Changing a minibinder against a MarR family repressor

The target is the MarR family 2-MHQ and catechol resistance regulon transcriptional repressor from Microbacteriaceae.

Target sequence: MLRFIHAVAQEGAAELREFGLTPAQYQLLVQVGRRPGVAQWQLVEAFGVTKGNVSQLVKRLEQAGLVERARVKASDELSLTDSGRALLERVMPAHDEFMDRQFAALDRGELDTLMRLIMRLARP

Starting binder: DSFEAEEEVKKLSDEEVIALVLLSYSLVQSGEITFKEGKRVLKKIAKNVDNPEVKKFVESFIN

Computed backbone of the complex, before any changes:
């Protein structure tokens, strides 16, 4: 049990940590890549957290040279830099493969049970 | 309800908790639940896990 937990945590964290990213930072980077020009307030709505939390995630990605701002009218719009795009192209396939491996041992009934539990936990 | 769901988390093995965390993360990435919903799920999981190493694993996905 401890060896399994340690291995999963180490492998997953190592992929993102190698690039200086937490899982939340990675998800934000992916969303910016999917929606070039997304406004920061739209990310606040999507994250369902305080403006401060999203602002810090964006600031860290900006400081890492992965995301940039462009002022459009009254709002700052976000997009990936060339470095951010290059990073996603390297990381996404490995990250997707890692996630697929973690689900490979579950049959459909087990997967459905966990999904139903998640939907119940997601309620306010 | 949410209370009953949280009680079910307490009954899960450590392996099932890890799968639950990774599945919720995947659902956020696919857009099937929102980031807010995913964070709520992870916080409820962390609250109801006794093993400190598993709890730390769950918390690494919150931030």
């Amino acid at each position: 049990m401890l060896r399994f937990i340690h291995a999963v945590a180490q492998e997953g964290a190592a992929e993102l940590r190698e690039f200086g990213l937490t899982p939340a930072q990675y998800q934000l980077l992916v969303q910016v890549g999917r929606r070039p020009g997304v406004a920061q307030w739209q990310l606040v709505e999507a994250f369902g957290v305080t403006k401060g939390n999203v602002s810090q995630l964006v600031k860290r990605l900006e400081q890492a040279g992965l995301v940039e701002r462009a002022r459009v009218k009254a709002s700052d719009e976000l997009s990936l830099t060339d470095s951010g795009r290059a990073l996603l192209e390297r990381v996404m396939p490995a990250h997707d493969e890692f996630m697929d491996r973690q689900f490979a041992a579950l049959d459909r009934g087990e997967l459905d049970t966990l999904m139903r539990l998640i939907m119940r936990l997601a309620r306010p | 309800d949410s209370f009953e769901a949280e009680e079910e988390v307490k009954k899960l093995s450590d392996e099932e908790v890890i799968a639950l965390v990774l599945l919720s993360y995947s659902l956020v990435q696919s857009g099937e639940i929102t980031f807010k919903e995913g964070k709520r799920v992870l916080k409820k999981i962390a609250k109801n896990v006794d093993n400190p190493e598993v709890k730390k694993f769950v918390e690494s996905f919150i931030n």

All structures and shifts in binding described here are computed predictions, and none has been checked by measurement.

Round 1. E6D, in the binder's first helix, leaves predicted affinity about the same. The glutamate only grazes target L121, and the shorter aspartate has no steady partner, so there seems little to lose here. The starting design remains the incumbent.

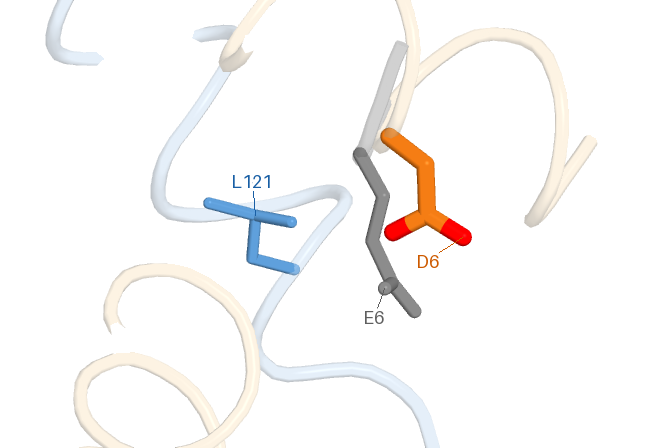
E6D near target L121, with the old side chain in gray, the new one in orange and the target's residues in blue. Throughout, dashed lines are the polar contacts of just the one model drawn; the text follows the consensus of the predictions, so the two can differ.

Round 2. L27Y in helix 2 and N63Y at the C-terminus produce no real shift in predicted affinity. Binder Y27 keeps the leucine's contact with target I118 and adds M115. Y63 trades a backbone hydrogen bond to target T22 for contact with A24 and F47. Binder S24 and V41 lose touch with target I118, which may offset the additions. Neither change is kept.

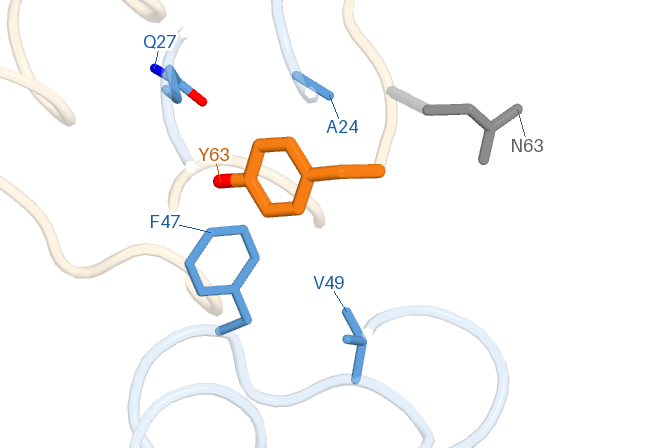
N63Y with target A24, Q27, F47 and V49, the old binder laid onto the new pose.

Round 3. With F35M, at the start of helix 3, predicted affinity holds level. The phenylalanine lies against target Q27, Q31, A46 and F47. Methionine retains F47, forms a backbone hydrogen bond with it and reaches V49. The aromatic ring appears dispensable, but the incumbent stands.

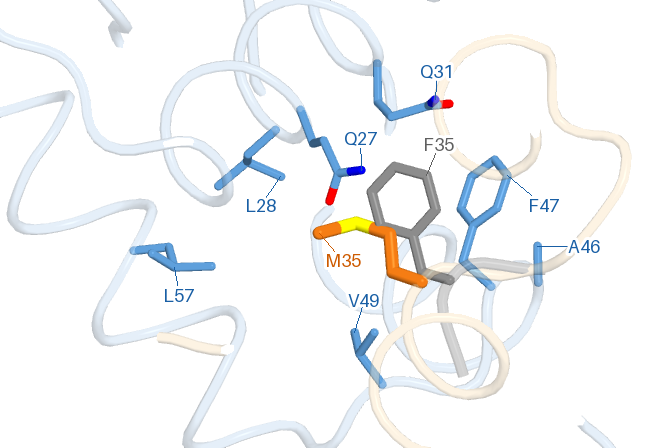
F35M among target Q27, Q31, A46, F47 and V49.

Round 4. E15Q in helix 2 and E37M in helix 3 make little difference to predicted affinity and are set aside. Binder position 15 still rests on target M1, and position 37 on target A122. Neither contact seems to depend on a negative charge.

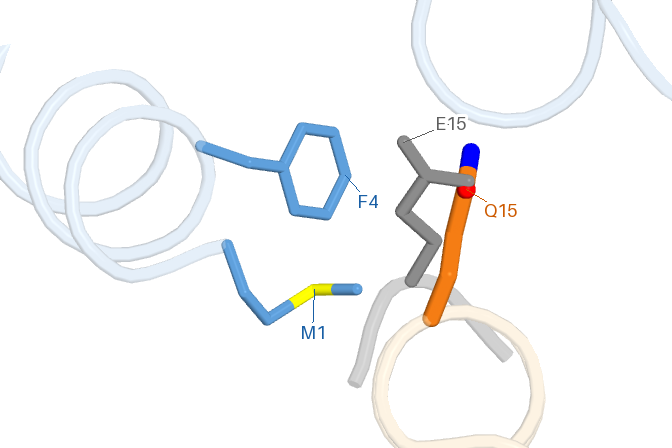
E15Q beside target M1 and F4.

Round 5. F35P increases predicted affinity and becomes the incumbent. Of the phenylalanine's partners, proline keeps only target F47, while binder Q29 gains a hydrogen bond to target Q27 and other helix 2 contacts rearrange. Proline suits the first turn of a helix, so the benefit may come from fixing the backbone where helix 3 meets the target.

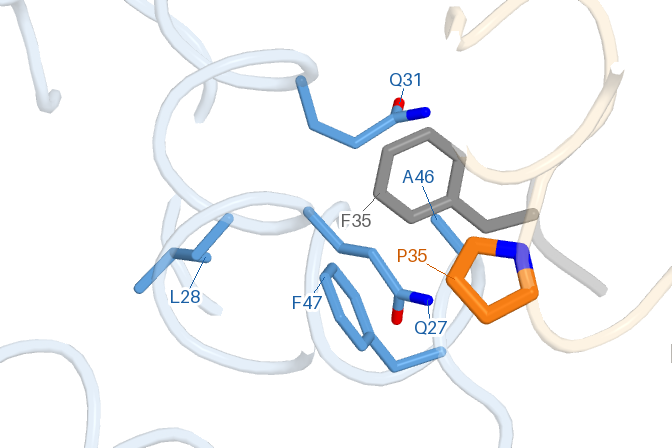
F35P with target Q27, Q31, A46 and F47.

Round 6. Y25H and Q29M, both in helix 2, leave predicted affinity essentially unchanged. The smaller histidine only brushes target A9 and M99, where the tyrosine sits snugly. M29 gives up hydrogen bonds to target Q27 and H95 but lies along P23, Y26, Q27 and H95. The pair is not carried forward.

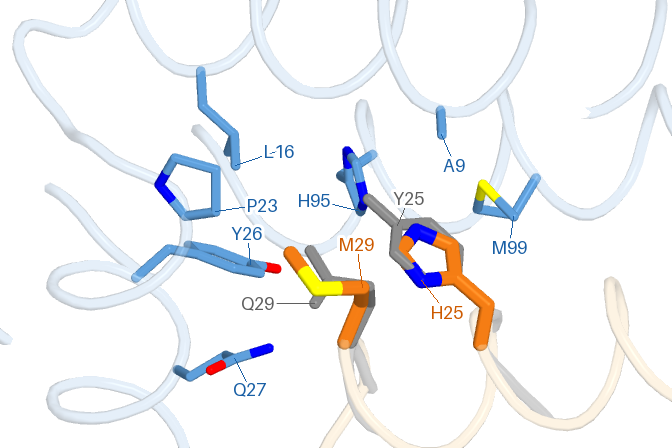
Q29M and Y25H with target A9, P23, Y26, Q27, H95 and M99.

Round 7. A5Y, G31W and F61I together decrease predicted affinity sharply. In helix 1, Y5 hydrogen-bonds to target R120 and shifts from L121 to L117, while binder E8 loses its salt bridge to R120. In the loop after helix 2, W31 replaces glycine's backbone bond to target R34 with one to Q27 and spreads over V30, Q31, R34 and F47. In helix 4, I61 loses the phenylalanine's hold on target I5 and A9. The blame cannot be divided, and all three are dropped.

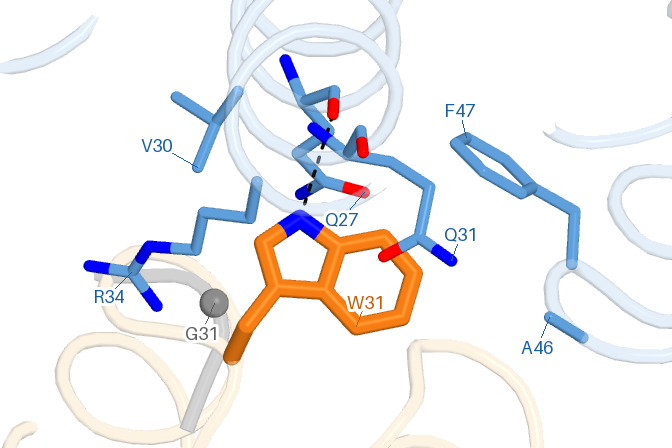
G31W against target Q27, V30, Q31, R34 and F47.

Round 8. Predicted affinity decreases with G31R, so the incumbent stays. The glycine's backbone hydrogen bond to target R34 gives way to a positive side chain close to that arginine. Repulsion is plausible, but the variant carrying uncharged tryptophan also fares poorly, so this loop may need glycine's conformational freedom too.

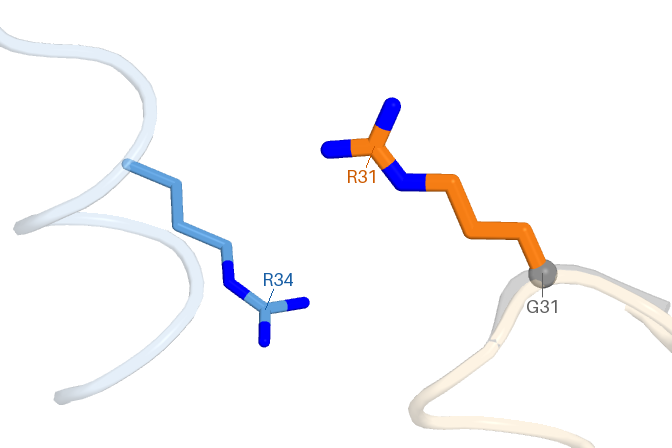
G31R near target R34, the old binder laid onto the new pose.

Round 9. D1M at the N-terminus and T34S just before helix 3 decrease predicted affinity and are discarded. Binder position 1 has no steady contact either way. T34 rests on target A46 and hydrogen-bonds to its backbone, whereas the serine hardly reaches it. That loosening could matter, though neither change is isolated here.

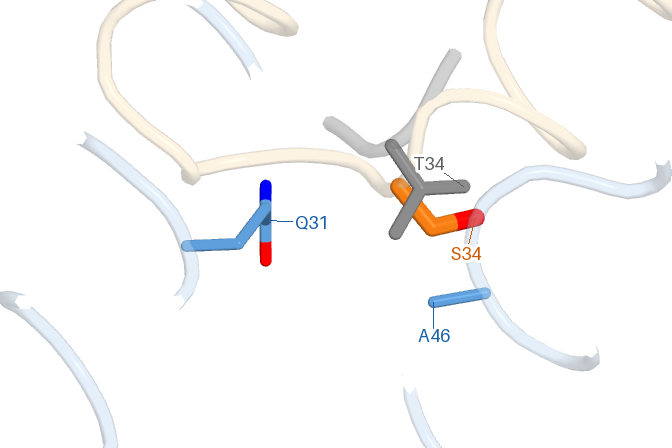
T34S beside target Q31 and A46.

Round 10. For P35L, predicted affinity decreases. Leucine keeps the contact with target F47, adds a backbone hydrogen bond to it and reaches V49, much as methionine does. More local contact thus fails to make up for the proline, which supports the inference that backbone shape matters here. P35 stays.

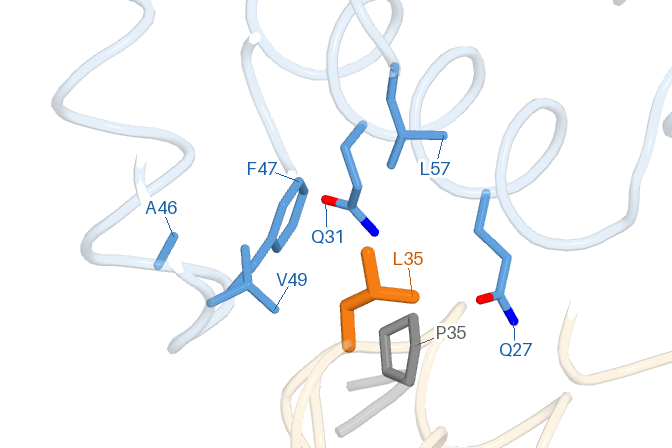
P35L with target A46, F47 and V49.

Round 11. K39R and K44M, both in helix 3, increase predicted affinity and give a new incumbent. K39 has no steady partner, but arginine, with its broad hydrogen-bonding tip, engages the backbone of target F47 and G48. M44 loses the lysine's bonds to the backbone of target L121 and R123, yet keeps a nonpolar contact with L121. Either change, or both, could be responsible.

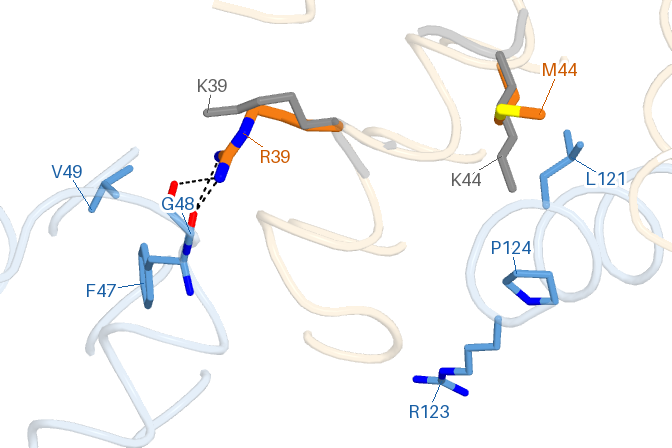
K44M and K39R with target F47, G48, L121 and R123.

Round 12. Q29M on its own leaves predicted affinity about where it is. The glutamine touches target Y26 and H95 and hydrogen-bonds to Q27 and H95. Methionine replaces those bonds with broader contact across P23, Y26, Q27 and H95. It looks like an even trade, and the incumbent keeps Q29.

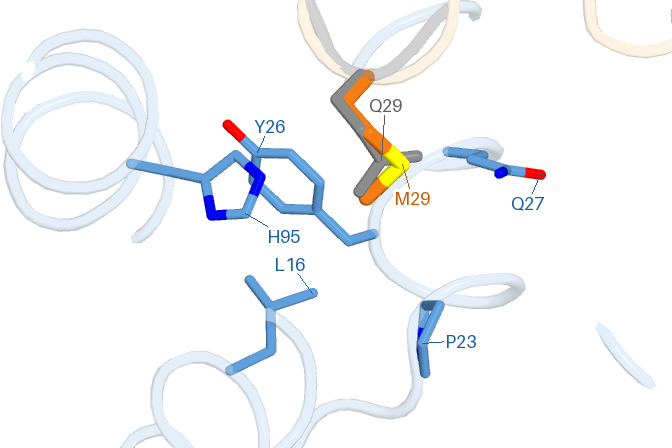
Q29M among target P23, Y26, Q27 and H95.

Round 13. L23M, P35H and V41Y bring a large decrease in predicted affinity and are rejected. In the incumbent, L23 in helix 2 nestles among target F103, L114, M115 and I118. In helix 3, P35 meets target Q27 and F47, and V41 meets I118, L121 and A122. The variant cannot be placed reliably on the target, so its contacts are unknown. Crowding of the hydrophobic patch and loss of the proline are both possible causes.

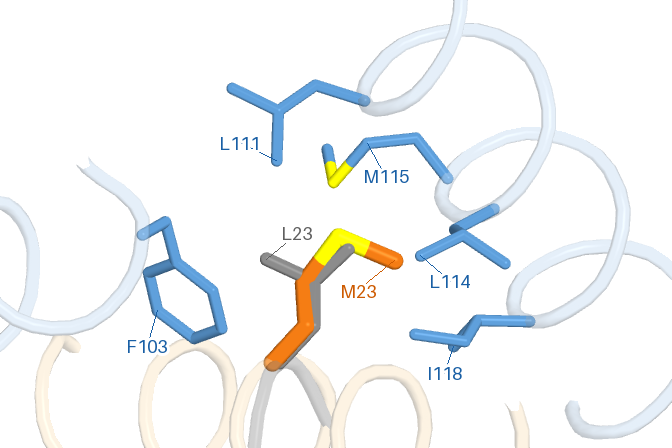
L23M with target F103, L114, M115 and I118, the variant laid onto the earlier design's pose.

Round 14. With D1S, Q29M and F57V, predicted affinity increases, and all three join the incumbent. Binder position 1 only skims target R120 before and after. M29 again swaps hydrogen bonds for contact with target P23, Y26, Q27 and H95. In helix 4, the smaller V57 keeps target L2 and I5, and binder F61 gains target H6. Since Q29M alone is neutral, the other changes or the combination probably matter, but the contacts do not settle how.

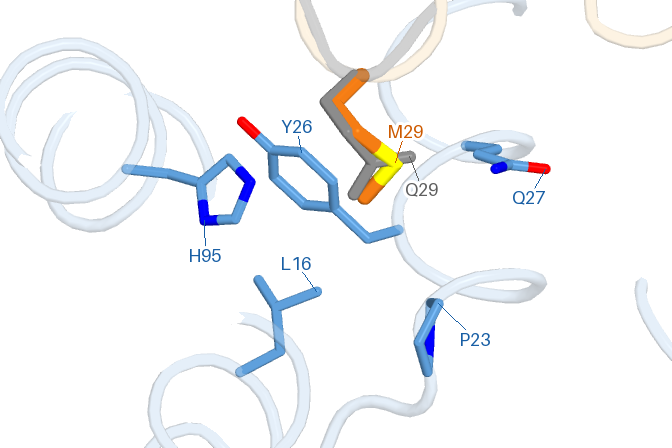
Q29M against target P23, Y26, Q27 and H95.

Round 15. Predicted affinity decreases steeply with L12E, V54F and S60Q, and none is retained. Position 12, in the loop after helix 1, stays at the fringe of target L117 but now carries a charge. In helix 4, the bulkier F54 moves from target L2 to M1 and I5, and Q60 loses the serine's hydrogen bond to target H6. Binder F61 also loses H6, suggesting that this helix sits less well, though no single change can be blamed.

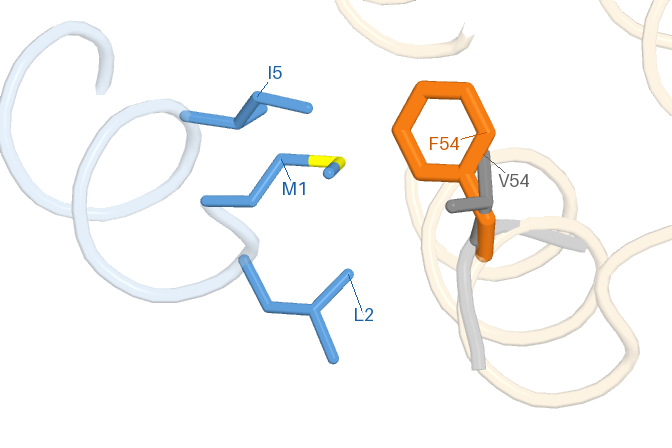
V54F with target M1, L2 and I5.

Round 16. E8D in helix 1 and T34S have no clear effect on predicted affinity, so the incumbent stands. D8 preserves the contact with target L117 and the salt bridge to R120, although binder E4 loses its own bridge to R120. This time S34 keeps both the contact and the hydrogen bond with target A46, so serine here is not necessarily what costs round 9.

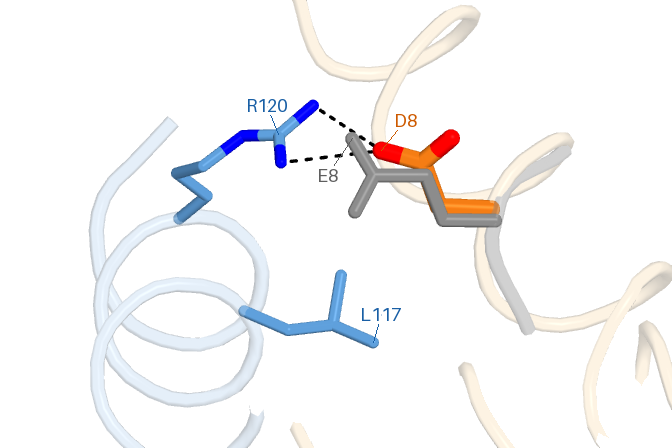
E8D beside target L117 and R120.

Round 17. A19V in helix 2 and F61Y in helix 4 keep predicted affinity roughly steady and are not adopted. Valine settles against target F103, L106 and L114, which alanine only just reaches. Y61 keeps target I5 and hydrogen-bonds to the backbone of H6, but loses A9, and binder S60 loses its bond to H6. Gains and losses may cancel.

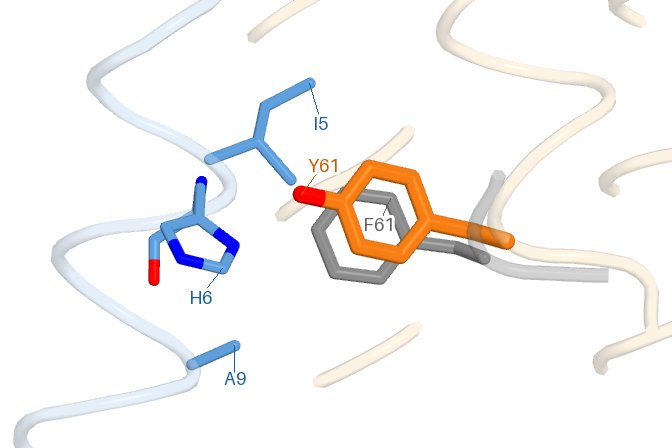
F61Y with target I5, H6 and A9.

The best design overall is the incumbent from round 14, carrying D1S, Q29M, F35P, K39R, K44M and F57V. Its predicted affinity is far higher than the starting design's, and its interface is modelled with confidence.

Final binder: SSFEAEEEVKKLSDEEVIALVLLSYSLVMSGEITPKEGRRVLKMIAKNVDNPEVKKVVESFIN

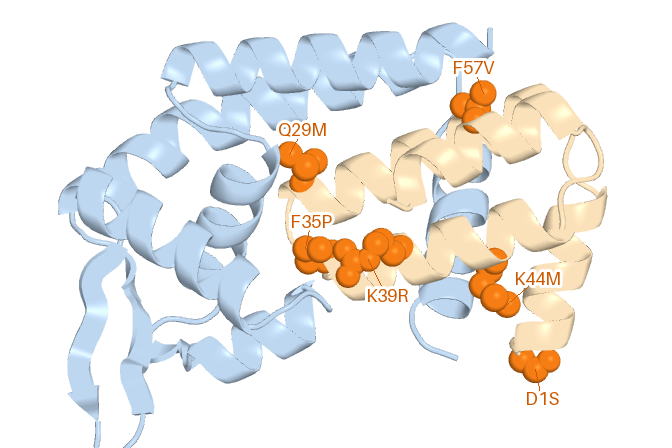
The whole final complex, with the target in pale blue, the binder in pale orange and the side chains that differ from the start as orange spheres.

The predictions favor a hydrophobic core, with binder L20, L23, L27 and V41 covering the patch formed by target F103, L114, M115, L117, I118, L121 and A122. Binder I18, L22, V54, V57 and F61 cover the target's N-terminal stretch around L2 and I5. Many of these positions are never varied, so their role is inferred from the modelled structure.

Around that core, the predictions favor glycine at binder position 31 by target R34, a small hydroxyl side chain at 34 by target A46, and proline at 35 against target F47. They also favor R39, reaching the backbone of target F47 and G48, together with M44 on target L121. Acidic residues at binder 4 and 8 complement target R120, and S60 bonds to target H6. Position 29 accepts glutamine or methionine.

The clearest things to avoid, by these predictions, are a positive charge facing target R34 and replacing P35. Combinations that put large aromatics in place of small residues at binder 5, 31, 41 or 54 also fare badly, though those changes are never tested alone.